A leucine on one helix of the DUF402 domain-containing protein from Frisingicoccus offers a greasy side chain in a site otherwise crowded with aspartates and glutamates. We will compare variants of an 82-residue minibinder that covers this site. Every structure and every verdict on binding here comes from computation, not measurement.

Target: MKGIYTYNGTEYEFEYKTVLTAMQRLMTIMNIEQVLLQDGHYYSLLKDIAIKYYILRAYAPDFEYPTAITDADGDLDWDEIEIFFADTDIYAIIAENADTIQFQEMLENLDNDLAYQTGIDKASITNELIQLIHSYKEILDLYNQNQLTQS

Starting binder: RAAKKSLAGLAERGEMTDEELRAKAEKVGLDKLLRLIRFMIGKTEKDLAAARSAQNVDQARVAELERRLAFFRKLEQHPILQ

Co-folded model of the target and the binder:
Amino acid sequence: MKGIYTYNGTEYEFEYKTVLTAMQRLMTIMNIEQVLLQDGHYYSLLKDIAIKYYILRAYAPDFEYPTAITDADGDLDWDEIEIFFADTDIYAIIAENADTIQFQEMLENLDNDLAYQTGIDKASITNELIQLIHSYKEILDLYNQNQLTQS
Amino acid sequence: RAAKKSLAGLAERGEMTDEELRAKAEKVGLDKLLRLIRFMIGKTEKDLAAARSAQNVDQARVAELERRLAFFRKLEQHPILQ
Repeated sequence: MKGIYTYNGTEYEFEYKTVLTAMQRLMTIMNIEQVLLQDGHYYSLLKDIAIKYYILRAYAPDFEYPTAITDADGDLDWDEIEIFFADTDIYAIIAENADTIQFQEMLENLDNDLAYQTGIDKASITNELIQLIHSYKEILDLYNQNQLTQS
Repeated sequence: RAAKKSLAGLAERGEMTDEELRAKAEKVGLDKLLRLIRFMIGKTEKDLAAARSAQNVDQARVAELERRLAFFRKLEQHPILQ
């Protein structure tokens, strides 16, 4: 789909999709968790912005930011990313046009796995998604190792 | 890591030196940094209200949100940002 978002009063065109594959949804959850779960610490203040960043990246993989979002070291600048998303409606456009059941289920699965990994409510979490995420990580590790040994 | 360098990441650890705050202000600009701090205050206030209204109130989470809110309110009034 093609859409128009506003950033600081200026309109920009962008292309986005409304449906993700199961793999794309799992990768989105894992990418968000890598930001939020580091060194045994849960960076919960970054949750909303990490969701917005990786949701945009998943639904609009060719998106080009109209402002710099990396620092001089090449790392993501989460402060600039916060400022960008505070000044735009692009996340609302994606959230309103994405497949509703799929989008809500992905965010619920993220919340459930975050609760499981942080130990907040282990009794209410189904292990099904957690096993899939961990099985996927194992498969990806084997794939990456196999690529290295076959070259 | 990128998360540890962010204002949010520094707030999660509960420590920011004047040197770190000054560096952040130089990199981002005073107006943008104050806007970001005020945005974080509003976000934390919303989360705190929600945590206090929950059926099963998690007192550890409430206490942590209160600490983060105090951290950002102190930063907003910091002499470096005046």

That leucine is the target's L45, and the binder's A8, E12, R68 and F72 gather around it. The binder's helices 2 and 3 face the target's acidic stretch from D79 to D87. The starting design is our first running best.

What happens with V28L and M40R together? The binder's V28, on helix 2, only grazes target I83, while M40, on helix 3, rests against target E82.

Prediction: This variant is a far better predicted binder and becomes the running best. L28 lies against target D79 and E80, and R40 forms a salt bridge with target E82 and a hydrogen bond to the backbone of L45. Longer reach and complementary charge may both help, but their shares cannot be separated.

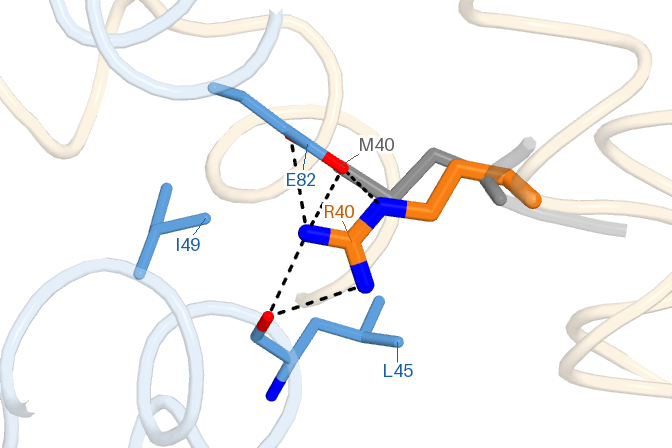
M40R is shown with the old side chain in gray, the new one in orange, and target L45, I49 and E82 in blue. The close-ups each come from a single predicted structure, whose polar contacts are dashed; the text goes by what most predictions agree on, which may be fewer bonds.

On helix 4, the binder's R68 hydrogen-bonds to target S44 and leans on L45. What does R68F do?

Prediction: It gives a better predicted binder, and F68 is carried forward. The ring gives up the hydrogen bond but stays against target L45, probably giving that leucine a more suitable, nonpolar neighbor.

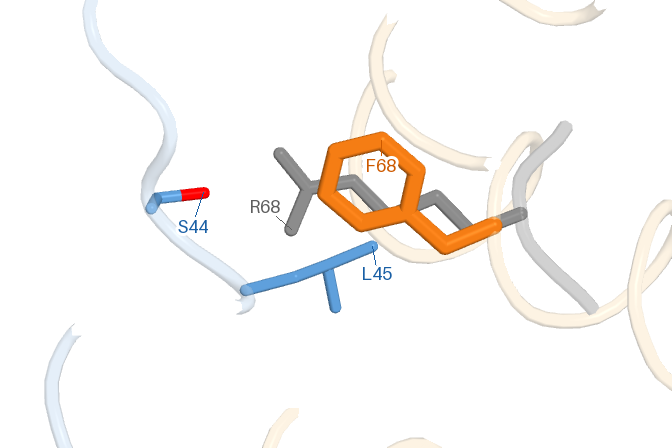
R68F is shown beside target S44 and L45.

Suppose S6R is paired with F68R? S6, in the binder's opening loop, brushes target L46, W78 and D79, and F68 covers target L45.

Prediction: The result is a far poorer predicted binder, with no reliable placement on the target. Since earlier designs dock with R68, suspicion falls on R6, which may be too large for its space.

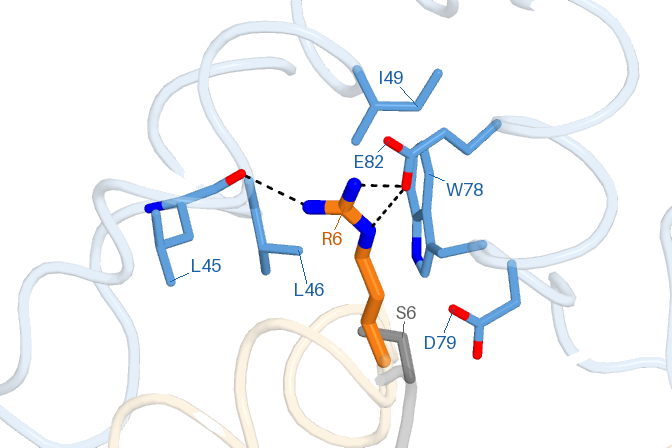
S6R is shown among target L45, L46, I49, W78, D79 and E82.

The binder's K27, on helix 2, forms a salt bridge with target D77. How does K27S fare?

Prediction: Predicted binding is about the same, and the running best keeps K27. Serine makes no lasting contact, so the bridge seems to add little, as is common for charge pairs exposed to water.

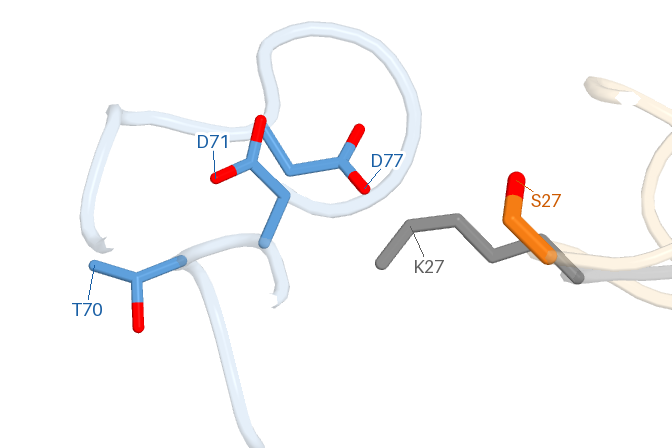
K27S is shown near target T70, D71 and D77.

What about K4I? In the binder's opening loop, K4 lies along target Q38 and Y43 and pairs with D39.

Prediction: This is neither a better nor a poorer predicted binder, and K4 stays. Isoleucine still touches target Q38 and Y43. The bridge to D39 goes, as does the one from binder K5 to target D71, apparently at little net cost.

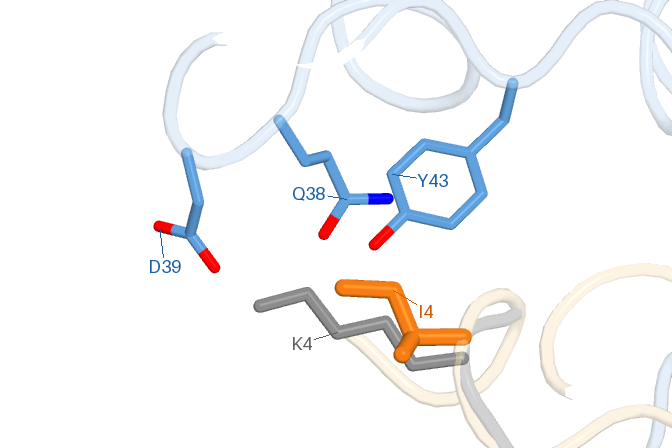
K4I is shown with target Q38, D39 and Y43.

The binder's loop residue A3 touches target W78, and its L28 meets target D79 and E80. What follows from A3V with L28V?

Prediction: A poorer predicted binder follows, and neither substitution is kept. V3 reaches target Q38, Y43 and L46, but V28 has no stable contact, and binder R1 loses its backbone hydrogen bond to target Q38. Shortening position 28 is a plausible cause, though a disturbed loop could also contribute.

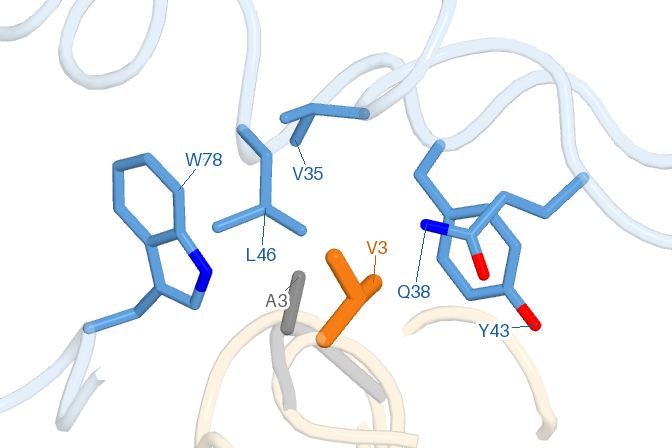
A3V is shown among target V35, Q38, Y43, L46 and W78.

How do K4G and F72L fare together? The binder's K4 contacts target Q38, D39 and Y43, while F72, on helix 4, presses on target L45.

Prediction: They make a far poorer predicted binder and are set aside. G4 only skims target Y43, and L72 has no settled partner. Losing the ring beside L45 may be the larger cost, although glycine could also loosen the loop.

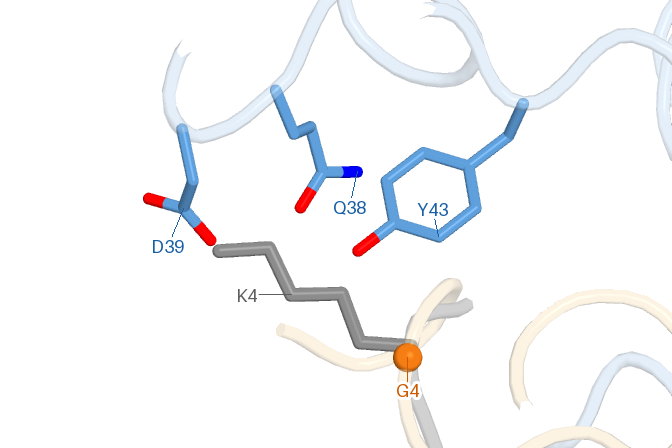
K4G is shown beside target Q38, D39 and Y43.

In the binder's loop, K5 pairs with target D71 and S6 lightly meets target L46, W78 and D79. What would you expect of K5I with S6N?

Prediction: The variant is a poorer predicted binder, so the running best stands. I5 holds no contact, N6 settles against target W78, and binder K4 trades target D39 for D71 and D75. The backbone bond from binder R1 to target Q38 also disappears, suggesting an unhelpful rearrangement of the loop.

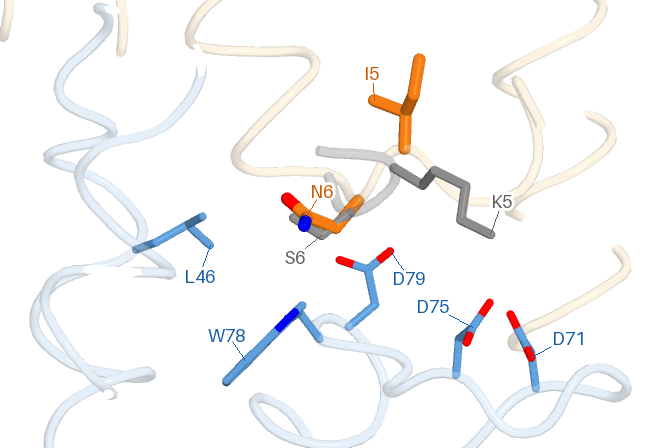
S6N and K5I are shown with target L46, D71, D75, W78 and D79.

And L7Q with R40K? The binder's L7, on helix 1, makes a backbone hydrogen bond to target D79. Its R40 pairs with target E82, touches L45 and bonds to that leucine's backbone.

Prediction: This is a far poorer predicted binder, and its position on the target is uncertain. Lysine keeps the charge but lacks arginine's broad hydrogen-bonding group, while glutamine may unsettle the packing of helix 1. Either could be responsible.

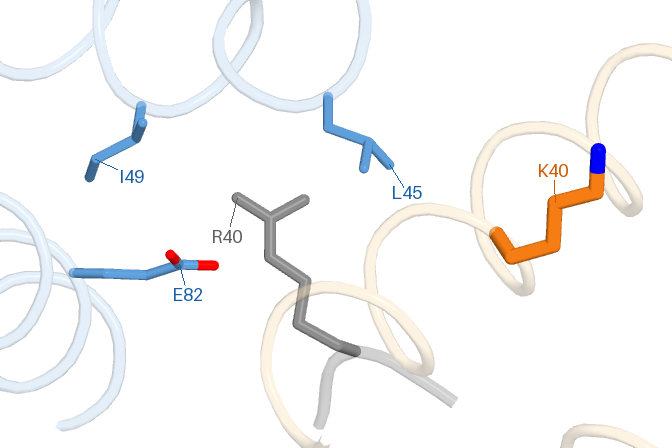
R40K, overlaid on the earlier design's pose, is shown with target L45, I49 and E82.

From helix 1, the binder's E12 hydrogen-bonds to target H41 and S44 and to the backbone of S44 and L45, while touching Y43 and L45. F68 also lies on that leucine. Where do E12P and F68D lead?

Prediction: They lead to a far poorer predicted binder that sits differently on the target. P12 keeps none of the glutamate's contacts, and D68 scarcely reaches target L45. Proline cannot replace those hydrogen bonds and may distort the helix, and aspartate is a poor companion for leucine, so both probably hurt.

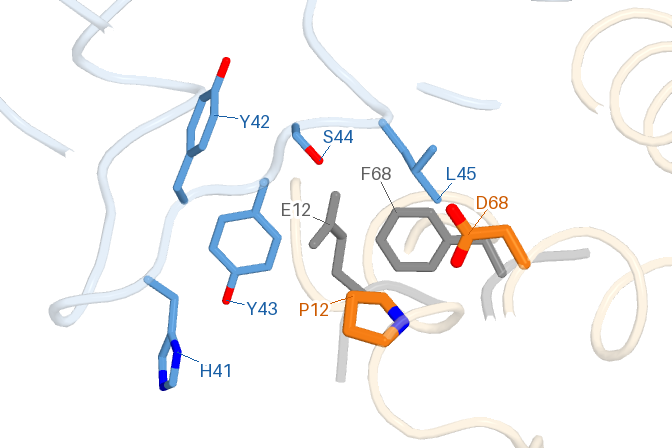
E12P and F68D are shown along target H41, Y42, Y43, S44 and L45.

What does K4S do alone, given that the binder's K4 touches target Q38 and Y43 and pairs with D39?

Prediction: Predicted binding hardly moves, and the running best is unchanged. S4 retains only the contact with target Y43, which suggests that neither length nor charge is essential here.

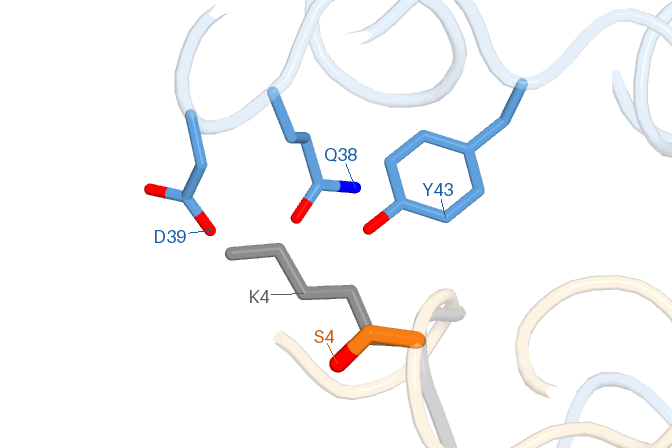
K4S is shown near target Q38, D39 and Y43.

The binder's loop residue A2 grazes target D75, L76 and W78, much as S6 grazes target L46, W78 and D79. What comes of A2V with S6T?

Prediction: The pair yields a far poorer predicted binder and is dropped. V2 meets target D75 and T6 meets W78, while binder R1 loses its backbone bond to target Q38. The new contacts do not explain so large a fall; perhaps branching close to the backbone strains the loop.

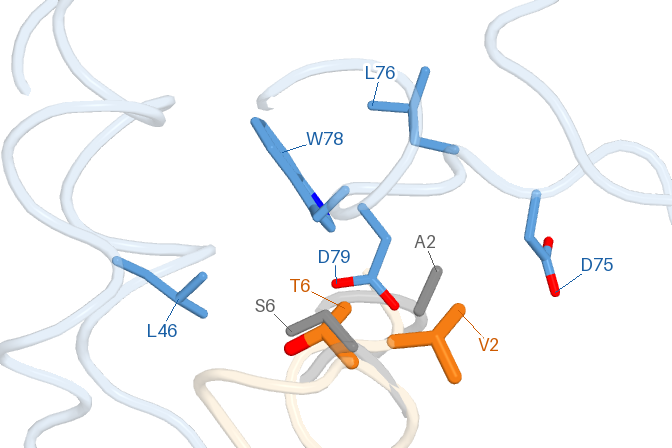
S6T and A2V are shown with target L46, D75, L76, W78 and D79.

What if helix 3 takes both K32L and K43R? The binder's K32 pairs with target E80 and touches I83, and its K43 lies against target D48 in a salt bridge.

Prediction: We get a far poorer predicted binder with no dependable docking. Leucine removes a positive charge facing an acidic surface, and arginine may fit less well beside target D48, but the two effects cannot be told apart.

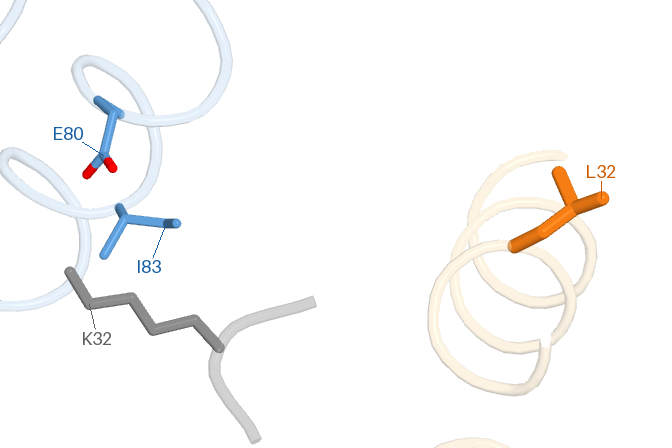
K32L, overlaid on the earlier design's pose, is shown with target E80 and I83.

The binder's G9, on helix 1, just brushes target Y43, and R40 links target E82 with the backbone of L45. How do G9F and R40V turn out?

Prediction: The variant is a far poorer predicted binder, and no trustworthy complex emerges. Valine can supply neither arginine's charge nor its side-chain hydrogen bonds, and a ring in place of glycine may crowd the interface.

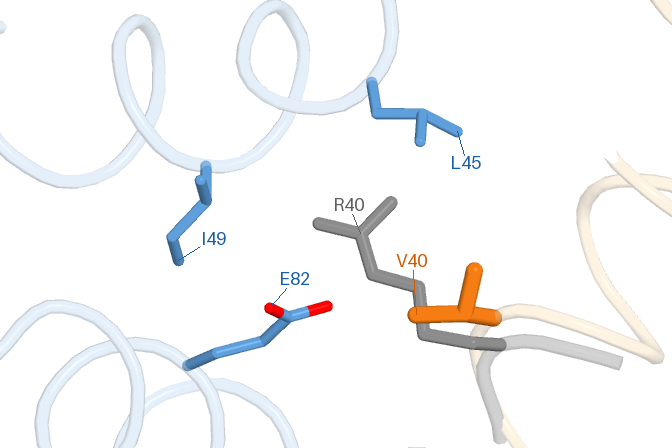
R40V, overlaid on the earlier design's pose, is shown with target L45, I49 and E82.

What of S6L with F68E? The binder's S6 sits lightly by target L46, W78 and D79, and F68 rests on target L45.

Prediction: Together they give a far poorer predicted binder that cannot be placed with confidence, so the running best remains the one with L28, R40 and F68. Bulk at position 6 and an acid beside target L45 are both plausible causes.

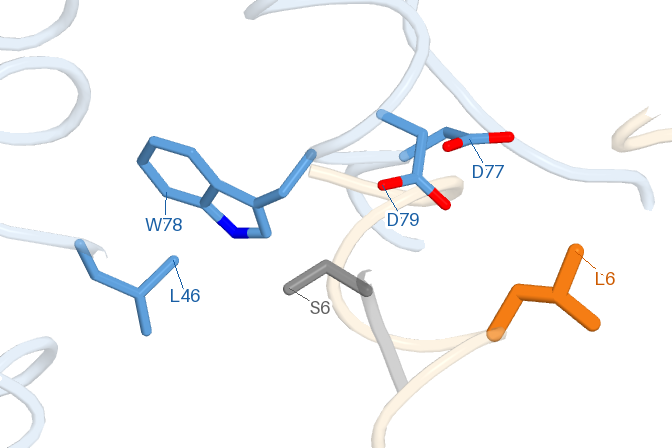
S6L, overlaid on the earlier design's pose, is shown with target L46, D77, W78 and D79.

At the binder's tip, R1 makes a backbone hydrogen bond to target Q38 and a salt bridge with D75. On helix 3, F39 lies against target E82. What do R1S and F39Y bring?

Prediction: They bring a better predicted binder, which becomes the running best. S1 keeps the backbone bond without the salt bridge, Y39 touches target A86 as well as E82, and binder A3 gains contact with target L46. Tyrosine may suit this partly polar surface, and serine may let the loop settle, though neither is tested alone.

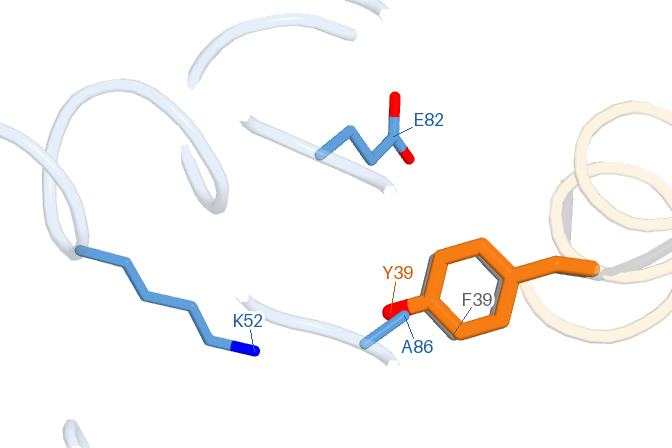
F39Y is shown beside target K52, E82 and A86.

In this running best, K4 still touches target Q38 and Y43 and pairs with D39. How does K4L compare?

Prediction: It is an equally good predicted binder, or nearly so, and is not carried forward. Leucine stays against target Q38 and Y43, while the salt bridge and binder S1's backbone bond to Q38 both go. Neither appears indispensable.

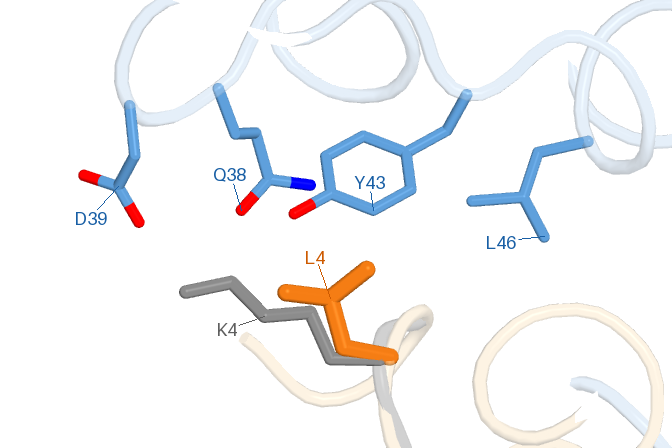
K4L is shown with target Q38, D39, Y43 and L46.

The binder's K43 pairs with target D48, and its F72 sits against target L45. What is the effect of K43G with F72M?

Prediction: A poorer predicted binder results, and both substitutions are left behind. Neither new residue keeps a regular contact, and binder D47 now lies close to the like charge of target D48. Contacts from binder S6 to target W78 and from binder R61 to target S44 also go. Charge repulsion and thinner cover for L45 probably share the cost.

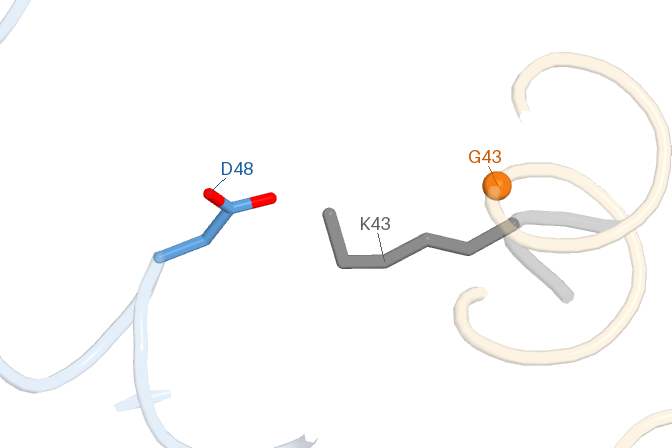
K43G is shown next to target D48.

The best design overall carries R1S, V28L, F39Y, M40R and R68F. It is a far better predicted binder than the start, and its interface is modelled with confidence.

Final binder: SAAKKSLAGLAERGEMTDEELRAKAEKLGLDKLLRLIRYRIGKTEKDLAAARSAQNVDQARVAELERFLAFFRKLEQHPILQ

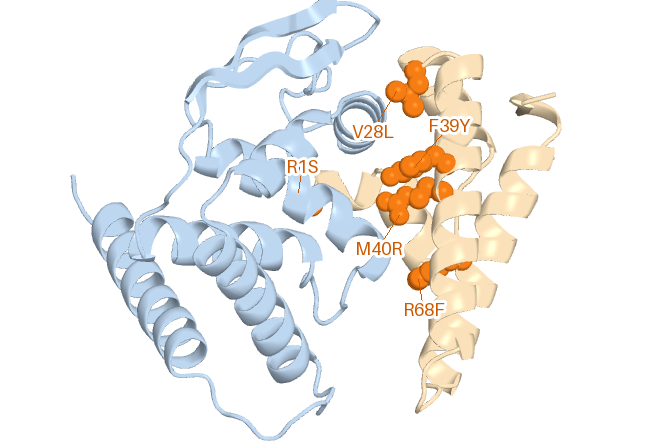
The whole final complex is shown with the target in pale blue, the binder in pale orange, and the side chains that differ from the start as orange spheres.

So what does this target want from a binder? Around target L45, the predictions favor aromatic rings at binder positions 68 and 72, with glutamate at 12 hydrogen-bonding to target H41, S44 and the nearby backbone. Along the acidic face, they favor arginine at 40 to join target E82 to the backbone of L45, and lysines at 32 and 43 opposite target E80 and D48. Leucine at 28 and tyrosine at 39 add packing against the same face. Most of these preferences come from paired substitutions, and only the gain from F68 is shown by a single change.

The predictions leave freedom at binder position 4, where lysine, isoleucine, leucine and serine fare alike, and at 27, where serine can replace lysine. They favor keeping the small residues at 2, 3, 6 and 9, above all S6, since every variant with something larger there is a poorer predicted binder. They also argue against an acid at 68, proline at 12, and giving up either R40 or the ring at 72.